Side-chain swaps in a minibinder against a Bacteroidota CBS domain-containing protein

How does a small protein cover exposed aromatic rings when charged side chains lie right beside them? Rings favor nonpolar company, while a charge taken out of water needs a polar partner. That was the problem posed by our target, a CBS domain-containing protein from Bacteroidota, at a site made of helices and neighboring loops.

The target sequence was: MNLLAPVSSIMAKNLITISPEDSIKKVENLFKQHAIHHLPVELDGKFVGIVSKSDYLYFKRGFNEINIEDKWDLFRLKSHNVKEIMTKKIAIMAPDEKINVAIEIFKENLFHAIPIVEKERLVGIVTTMDIIKHLSEDKEIYKSYKK

The starting minibinder, 92 residues long, was: SEVDALLDEIDGQLAAGARLRAGSEAAAAEPHASLRADVRRLLRSDTARVRIDEENGNRRISITYTAPDGDRFLLIFERDPDGRETADVKEL

A model of the two together, with the target as the first chain:
């Protein structure tokens, strides 16, 4: 992996996104249906925030733990919106910024995803797992170890 | 306020609903406060409609709510002549 390459070279581009006015029921469905841990939020084509699985689970902390089909919980999921639980203050990067900068951001923060934004538009996302996956698949690293 | 007066009237039904969710009276205090806050928020919504019906000593307060996705809910708060209080919610 070339750590001086742009983050756009490793970013995920085929994103599942939500809007601030979407219900938290939609958030629940997307987390259940997909192997994802973050949902970027867009409004009028602009990136405005992110909902992590932790944000969603914190919203659910008052739910009935005994009966998962509780009808009051369903009402609550559909009567509350993404904007109520989303994180607005998050580190972002431009697509031409270098992978090593993303690694420094991950080292200094507790979150595991960086939205990639160009002219206020979401163009991708980089996760700690994306970096690990690209490192594990890099054949040039293995050549360097064999002298 | 009218919202606060309505919440005070249905507080017994909210407490009964909280006991059903918590499984005991002792565990119900936080679920009760949570349900009351949710109903307060709902009553201040532009899409909530309140109906009050009273017949044969049975008092029923019904709240219809339309969620932003268009799904509709009916919340029902009843007190029967014997003083039994219930809370229910249905998806329409």
């Amino acid at each position: 992996m070339n750590l001086l390459a742009p983050v756009s070279s490793i970013m995920a581009k085929n994103l599942i996104t939500i809007s601030p006015e979407d219900s938290i029921k939609k958030v629940e469905n997307l987390f259940k249906q997909h192997a994802i841990h973050h949902l970027p939020v867009e409004l009028d084509g602009k990136f405005v925030g992110i909902v992590s699985k932790s944000d969603y689970l914190y919203f659910k902390r008052g739910f009935n733990e005994i009966n998962i089909e509780d009808k009051w919980d369903l009402f609550r999921l559909k009567s509350h919106n993404v904007k109520e639980i989303m994180t607005k203050k998050i580190a972002i990067m431009a697509p031409d910024e270098k992978i090593n900068v993303a690694i420094e951001i991950f080292k200094e923060n507790l979150f595991h995803a960086i939205p990639i934004v160009e002219k206020e538009r979401l163009v991708g996302i980089v996760t700690t797992m994306d970096i690990i996956k690209h490192l594990s698949e890099d054949k040039e690293i293995y050549k360097s170890y064999k002298k | 306020s009218e919202v606060d007066a309505l919440l005070d009237e249905i507080d017994g039904q909210l407490a009964a609903g909280a006991r059903l969710r918590a499984g005991s009276e002792a565990a119900a205090a936080e679920p009760h406060a949570s349900l009351r806050a949710d109903v307060r928020r709902l009553l201040r919504s532009d899409t909530a409609r309140v109906r009050i019906d009273e017949e044969n000593g049975n008092r029923r307060i019904s709240i219809t709510y339309t969620a932003p996705d268009g799904d509709r809910f009916l919340l029902i708060f009843e007190r029967d002549p014997d003083g039994r209080e219930t809370a229910d919610v249905k998806e329409l």

Every structure and outcome here came from computer prediction, and binding was never measured. In the starting model, two binder helices and three strands faced the target, mostly between its K71 and E84. Each mutant was built from, and compared with, the best design up to that point, which I will call the reference. All swaps were in the binder.

1. We begin with R21L/D38W/R41H. On helix 1, R21 lay against target W72. On helix 2, D38 formed a salt bridge with target R76 and a hydrogen bond with H80, while R41 engaged the target's S79 backbone, H80 and E84. The predicted outcome for binding was a steep decline. The binder could no longer be placed reliably, plausibly because the swaps removed charged partners for target R76 and E84, though no single swap could be blamed from this mutant alone.

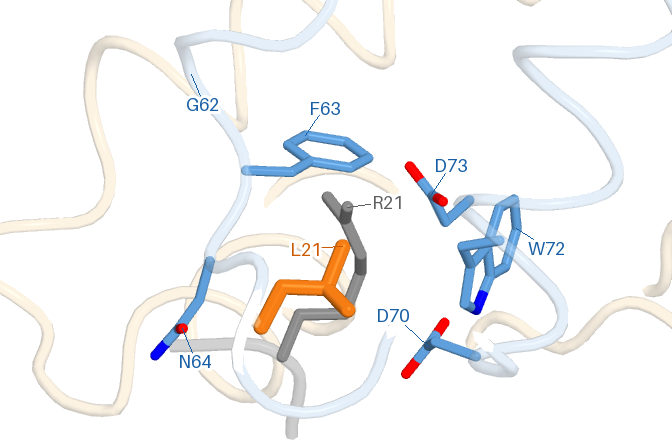
R21L is shown near target G62, F63, N64, D70, W72 and D73, with the old side chain gray, the new one orange and target residues blue. In every panel, a dashed line is a polar contact in that particular model; the text follows the consensus of the predictions, so the two can differ.

2. Next came A67L on strand 2, where alanine touched target K78. The modeled complex suggested that binding was essentially unchanged, so the start remained the reference. Leucine reached both K78 and S79 of the target, but binder Y65 and D71 lost packing in the same area. The larger side chain may simply have taken over its neighbors' work.

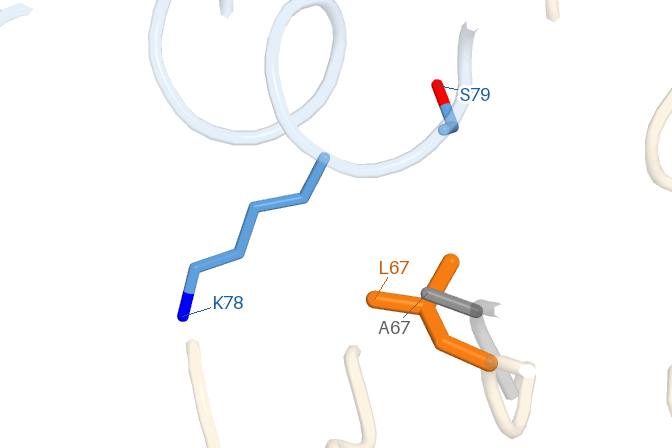
A67L is shown with target K78 and S79.

3. R21F put an aromatic ring in place of the arginine beside target W72. Predicted binding by this mutant trailed that of the reference. No dependable arrangement of the complex emerged, leaving no new contacts to inspect. Phenylalanine might seem a natural partner for tryptophan, but it was probably a poor match for the nearby target N64, D70 and D73.

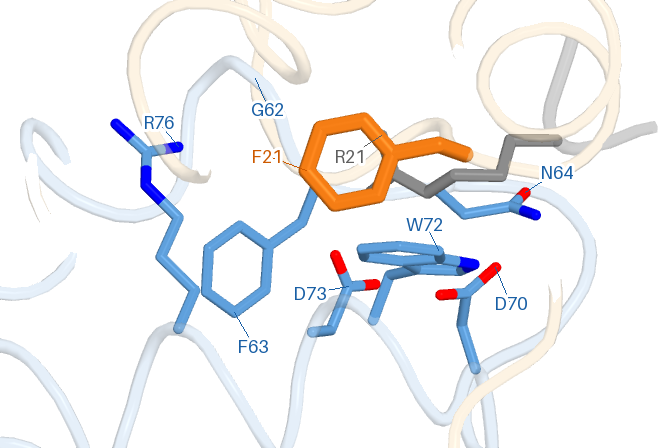
R21F, laid onto the earlier design's pose, is shown near target F63, N64, D70, W72 and D73.

4. E91H changed a strand 4 glutamate that only grazed target L74 and K78. The swap was predicted to be neutral for binding. Histidine settled against target L74, and some contacts shifted around target R76, K78 and H80. This position apparently lay at the rim, where either polar side chain would serve.

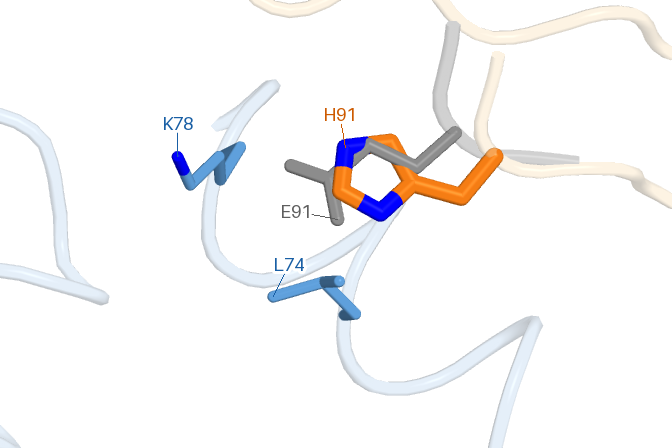
E91H is shown with target L74 and K78.

5. D38W was then made alone, replacing the aspartate that paired with target R76 and H80. The computed outcome for binding was a decline, and the binder's placement became uncertain. A short carboxylate suits an arginine and a histidine, so the likely cause was lost charge pairing, added bulk, or both.

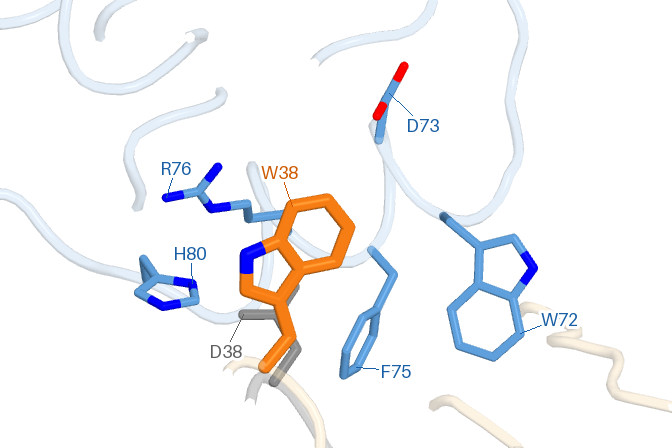
D38W is shown with target W72, D73, F75, R76 and H80.

6. R21H returned to the arginine that rested on target W72. The modeled complex suggested no real change in binding, and arginine stayed. Histidine lay against target N64 and D70 instead. Since this ring was tolerated and phenylalanine's was not, polarity seemed to matter more here than a full positive charge.

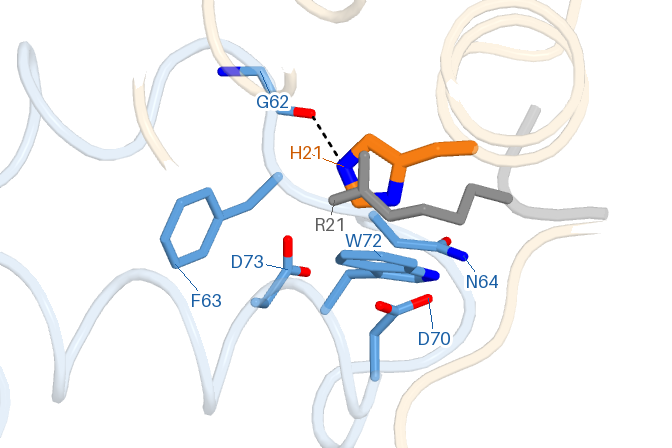
R21H is shown near target N64, D70 and W72.

7. S34I replaced a helix 2 serine that scarcely reached target R76. Predicted binding by this mutant surpassed that of the reference, and it became the new reference. Isoleucine nestled against R61 and F63 in the target's loop, while binder E30 gained contact with target R61, and binder E91 with target K71. The larger side chain probably spanned a gap that serine had left open.

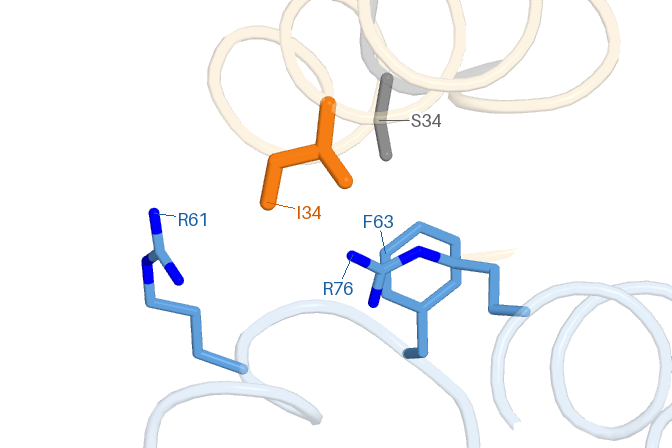
S34I is shown with target R61, F63 and R76.

8. I34Q put a polar amide where isoleucine had met target R61 and F63. The swap was computed to be neutral for binding, so isoleucine was retained. Glutamine still touched target F63, and it hydrogen-bonded to the target's R61 backbone and to R76. The advantage over serine therefore seemed to come from reaching the loop, which either chemistry could do.

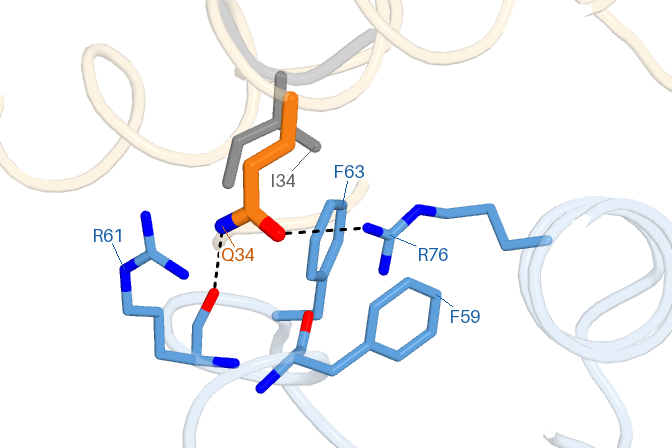
I34Q is shown with target F59, R61, F63 and R76.

9. V89I slightly enlarged a strand 4 valine that sat against target K71 and W72. The predicted outcome for binding was no appreciable change. Isoleucine kept those partners and added target F75, while binder E91 slipped off target K71. There appeared to be room for the extra carbon, but little reward for it.

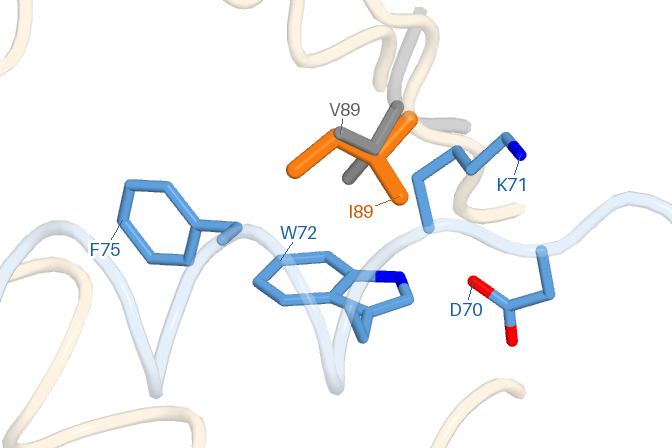
V89I is shown with target D70, K71, W72 and F75.

10. L75F altered the strand 3 leucine that covered target W72 and F75. The modeled complex suggested that binding stayed about level. The new ring covered the same pair, but binder R21 left target W72 for G62 and D73, and binder I34 and L35 lost target F63. The extra bulk was apparently absorbed by rearrangement, with no net gain.

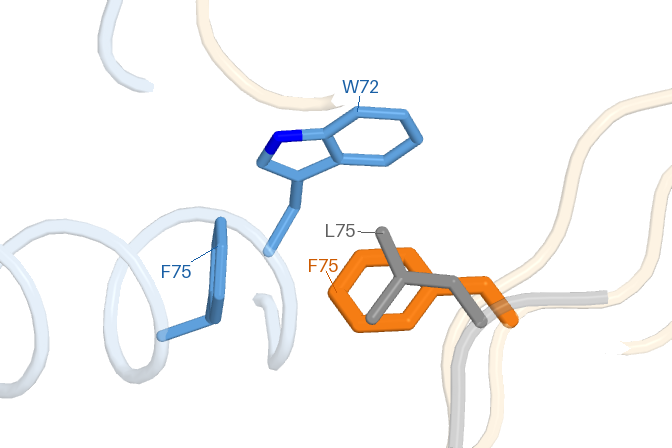
Binder L75F is shown with target W72 and F75.

11. F73I removed a strand 3 ring that spanned target L74, F75 and K78. Predicted binding by this mutant resembled that of the reference. Isoleucine kept only K78 of those partners, and other contacts shifted, with binder L14 now reaching target W72. Such shifts may have compensated, but the contacts did not clearly explain why losing the ring cost so little.

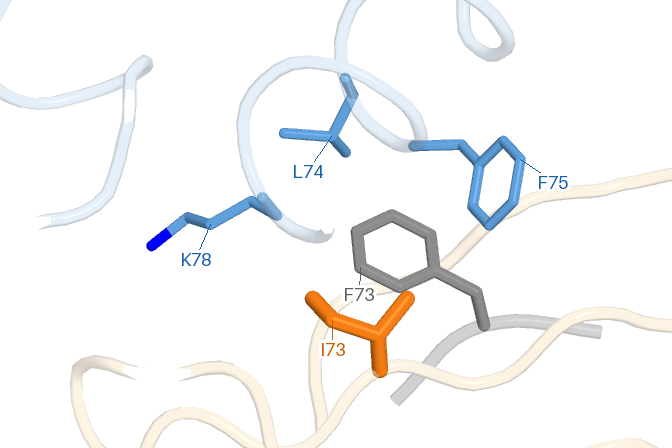
F73I is shown with target L74, F75 and K78.

12. L35S shortened the helix 2 leucine that touched both F63 and W72 of the target. The swap was predicted to be detrimental to binding. Serine made no lasting contact, and the binder shifted, bringing its I34 onto target W72 and F75 and drawing its R21 away from target D70 and W72. Leucine had probably filled a nonpolar space between the rings that a small hydroxyl side chain could not.

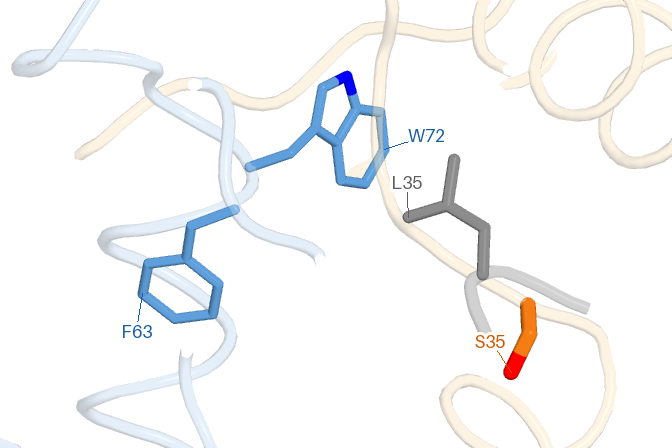
L35S is shown with target F63 and W72.

13. L35Y/F73E/D88N combined three swaps. L35 had contacted target F63 and W72, F73 had covered target L74, F75 and K78, and D88 on strand 4 had merely brushed target W72. The computed outcome for binding was a large decline, with no trustworthy placement of the binder. A carboxylate facing nonpolar surface could have been costly, as could crowding by tyrosine, but the swaps were not tested separately.

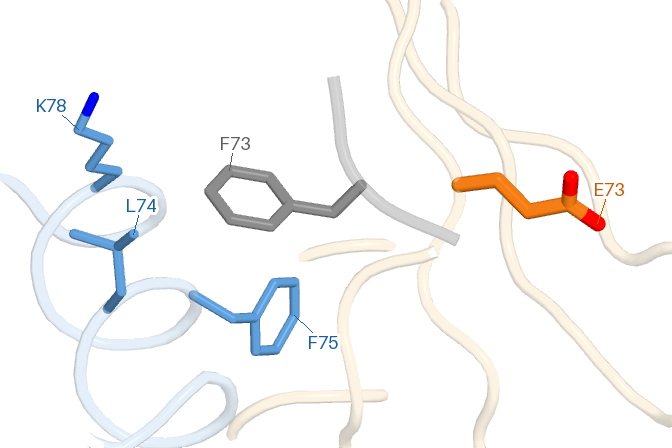
F73E, laid onto the earlier design's pose, is shown with target L74, F75 and K78.

14. L42T/D69Q/K90E also combined three swaps. L42 on helix 2 had touched target F75, loop residue D69 had formed a salt bridge with target K78, and K90 on strand 4 had lacked a steady partner. The modeled complex suggested tighter binding, and all three swaps joined S34I in the reference. T42 only skimmed target F75, Q69 hydrogen-bonded to the backbone of target E21, and E90 formed a salt bridge with target K71. Reversing a charge near that lysine may have helped, though the credit belonged to the set.

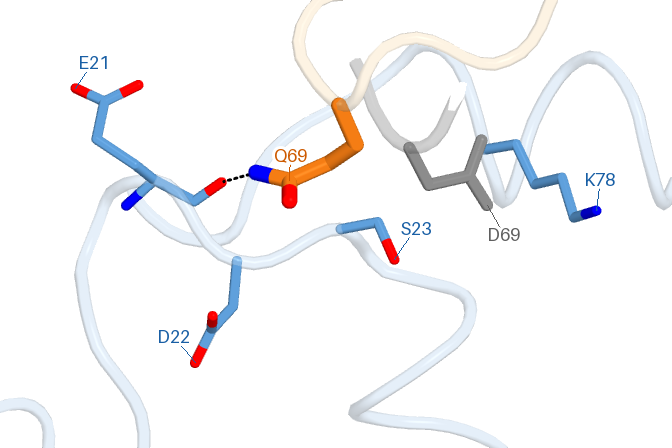
D69Q is shown with target E21, D22, S23 and K78.

15. E30Q neutralized a helix 2 glutamate that lay along target R61 and paired with its charge. Expected binding by this mutant resembled that of the reference, so glutamate stayed. Glutamine kept the packing without the salt bridge, and binder R21 picked up target I66. The ion pair may have been worth little because water competed for both charges.

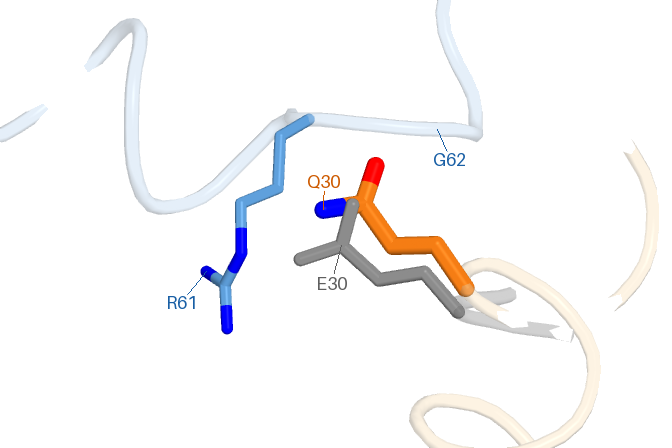
E30Q is shown with target R61 and G62.

16. P31A replaced a helix 2 proline that pressed on target G62 and F63. The swap was predicted to be beneficial for binding, and it was carried into the reference. Alanine kept target F63, while target G62 now met binder A27 and formed a backbone-to-backbone hydrogen bond with binder G23. Although some packing was lost elsewhere, removing the rigid proline ring probably let the two backbones fit together more closely.

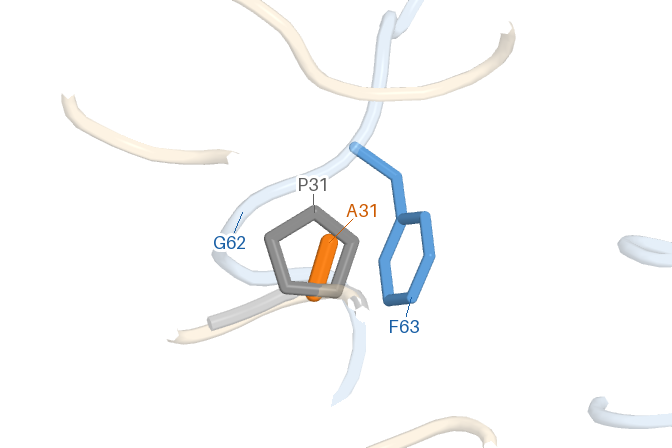
P31A is shown with target G62 and F63.

17. D38N/D71W/V89Y changed helix 2 and the sheet together. D38 had paired with target R76 and H80, D71 on strand 3 had formed a salt bridge with target K78, and V89 had rested on target K71 and W72. The predicted outcome for binding was a sharp decline. N38 still touched target R76, W71 met target S23 and K78, and Y89 added target F75 and a hydrogen bond to the target's K71 backbone. Yet the aspartates' salt bridges were gone, as were the backbone hydrogen bonds to target G62 and N64. Those losses likely outweighed the new contacts, although each swap's share remained unknown.

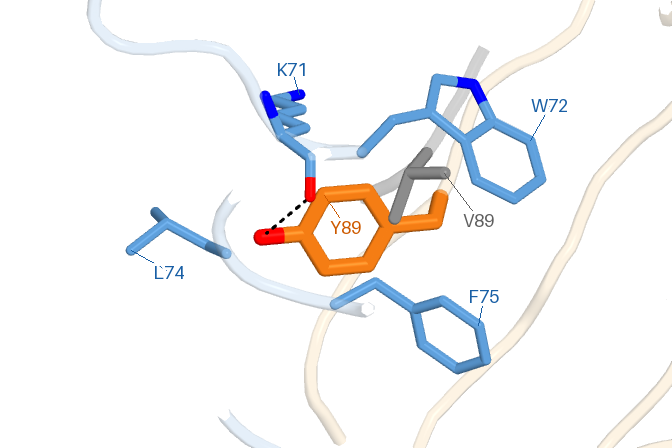
V89Y is shown with target K71, W72, L74 and F75.

The best design overall was therefore mutant 16, which carried P31A/S34I/L42T/D69Q/K90E. Its predicted binding ranked far above that of the start, and its interface was modeled with confidence.

Its sequence was: SEVDALLDEIDGQLAAGARLRAGSEAAAAEAHAILRADVRRTLRSDTARVRIDEENGNRRISITYTAPQGDRFLLIFERDPDGRETADVEEL

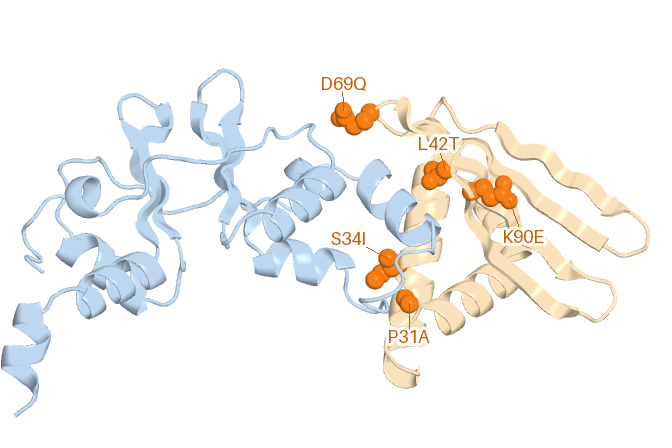
The whole final complex is shown with the target pale blue, the binder pale orange and the side chains that differ from the start as orange spheres.

So what did this target want from a binder? The predictions favored a nonpolar center over target W72 and F75, supplied by binder L35, Y65, F73, L75, F77 and V89. Hydrophobic exchanges at 73, 75 and 89 were tolerated without gain. They also favored engaging the target's loop from R61 to N64, with alanine over proline at binder position 31, a side chain longer than serine at 34, and a polar residue such as arginine or histidine at 21.

Around that center, the favored design matched charges: binder D38 with target R76, binder D71 and E91 with target K78, and binder R41 with target E84. The binder's T42, Q69 and E90 were supported only as a group, and the E90 salt bridge did not persist in the final model. The predictions argued against phenylalanine at binder position 21, serine at 35 and tryptophan at 38. They argued most strongly against combined swaps that put charge into the nonpolar center, or that gave up the surrounding salt bridges while adding bulk.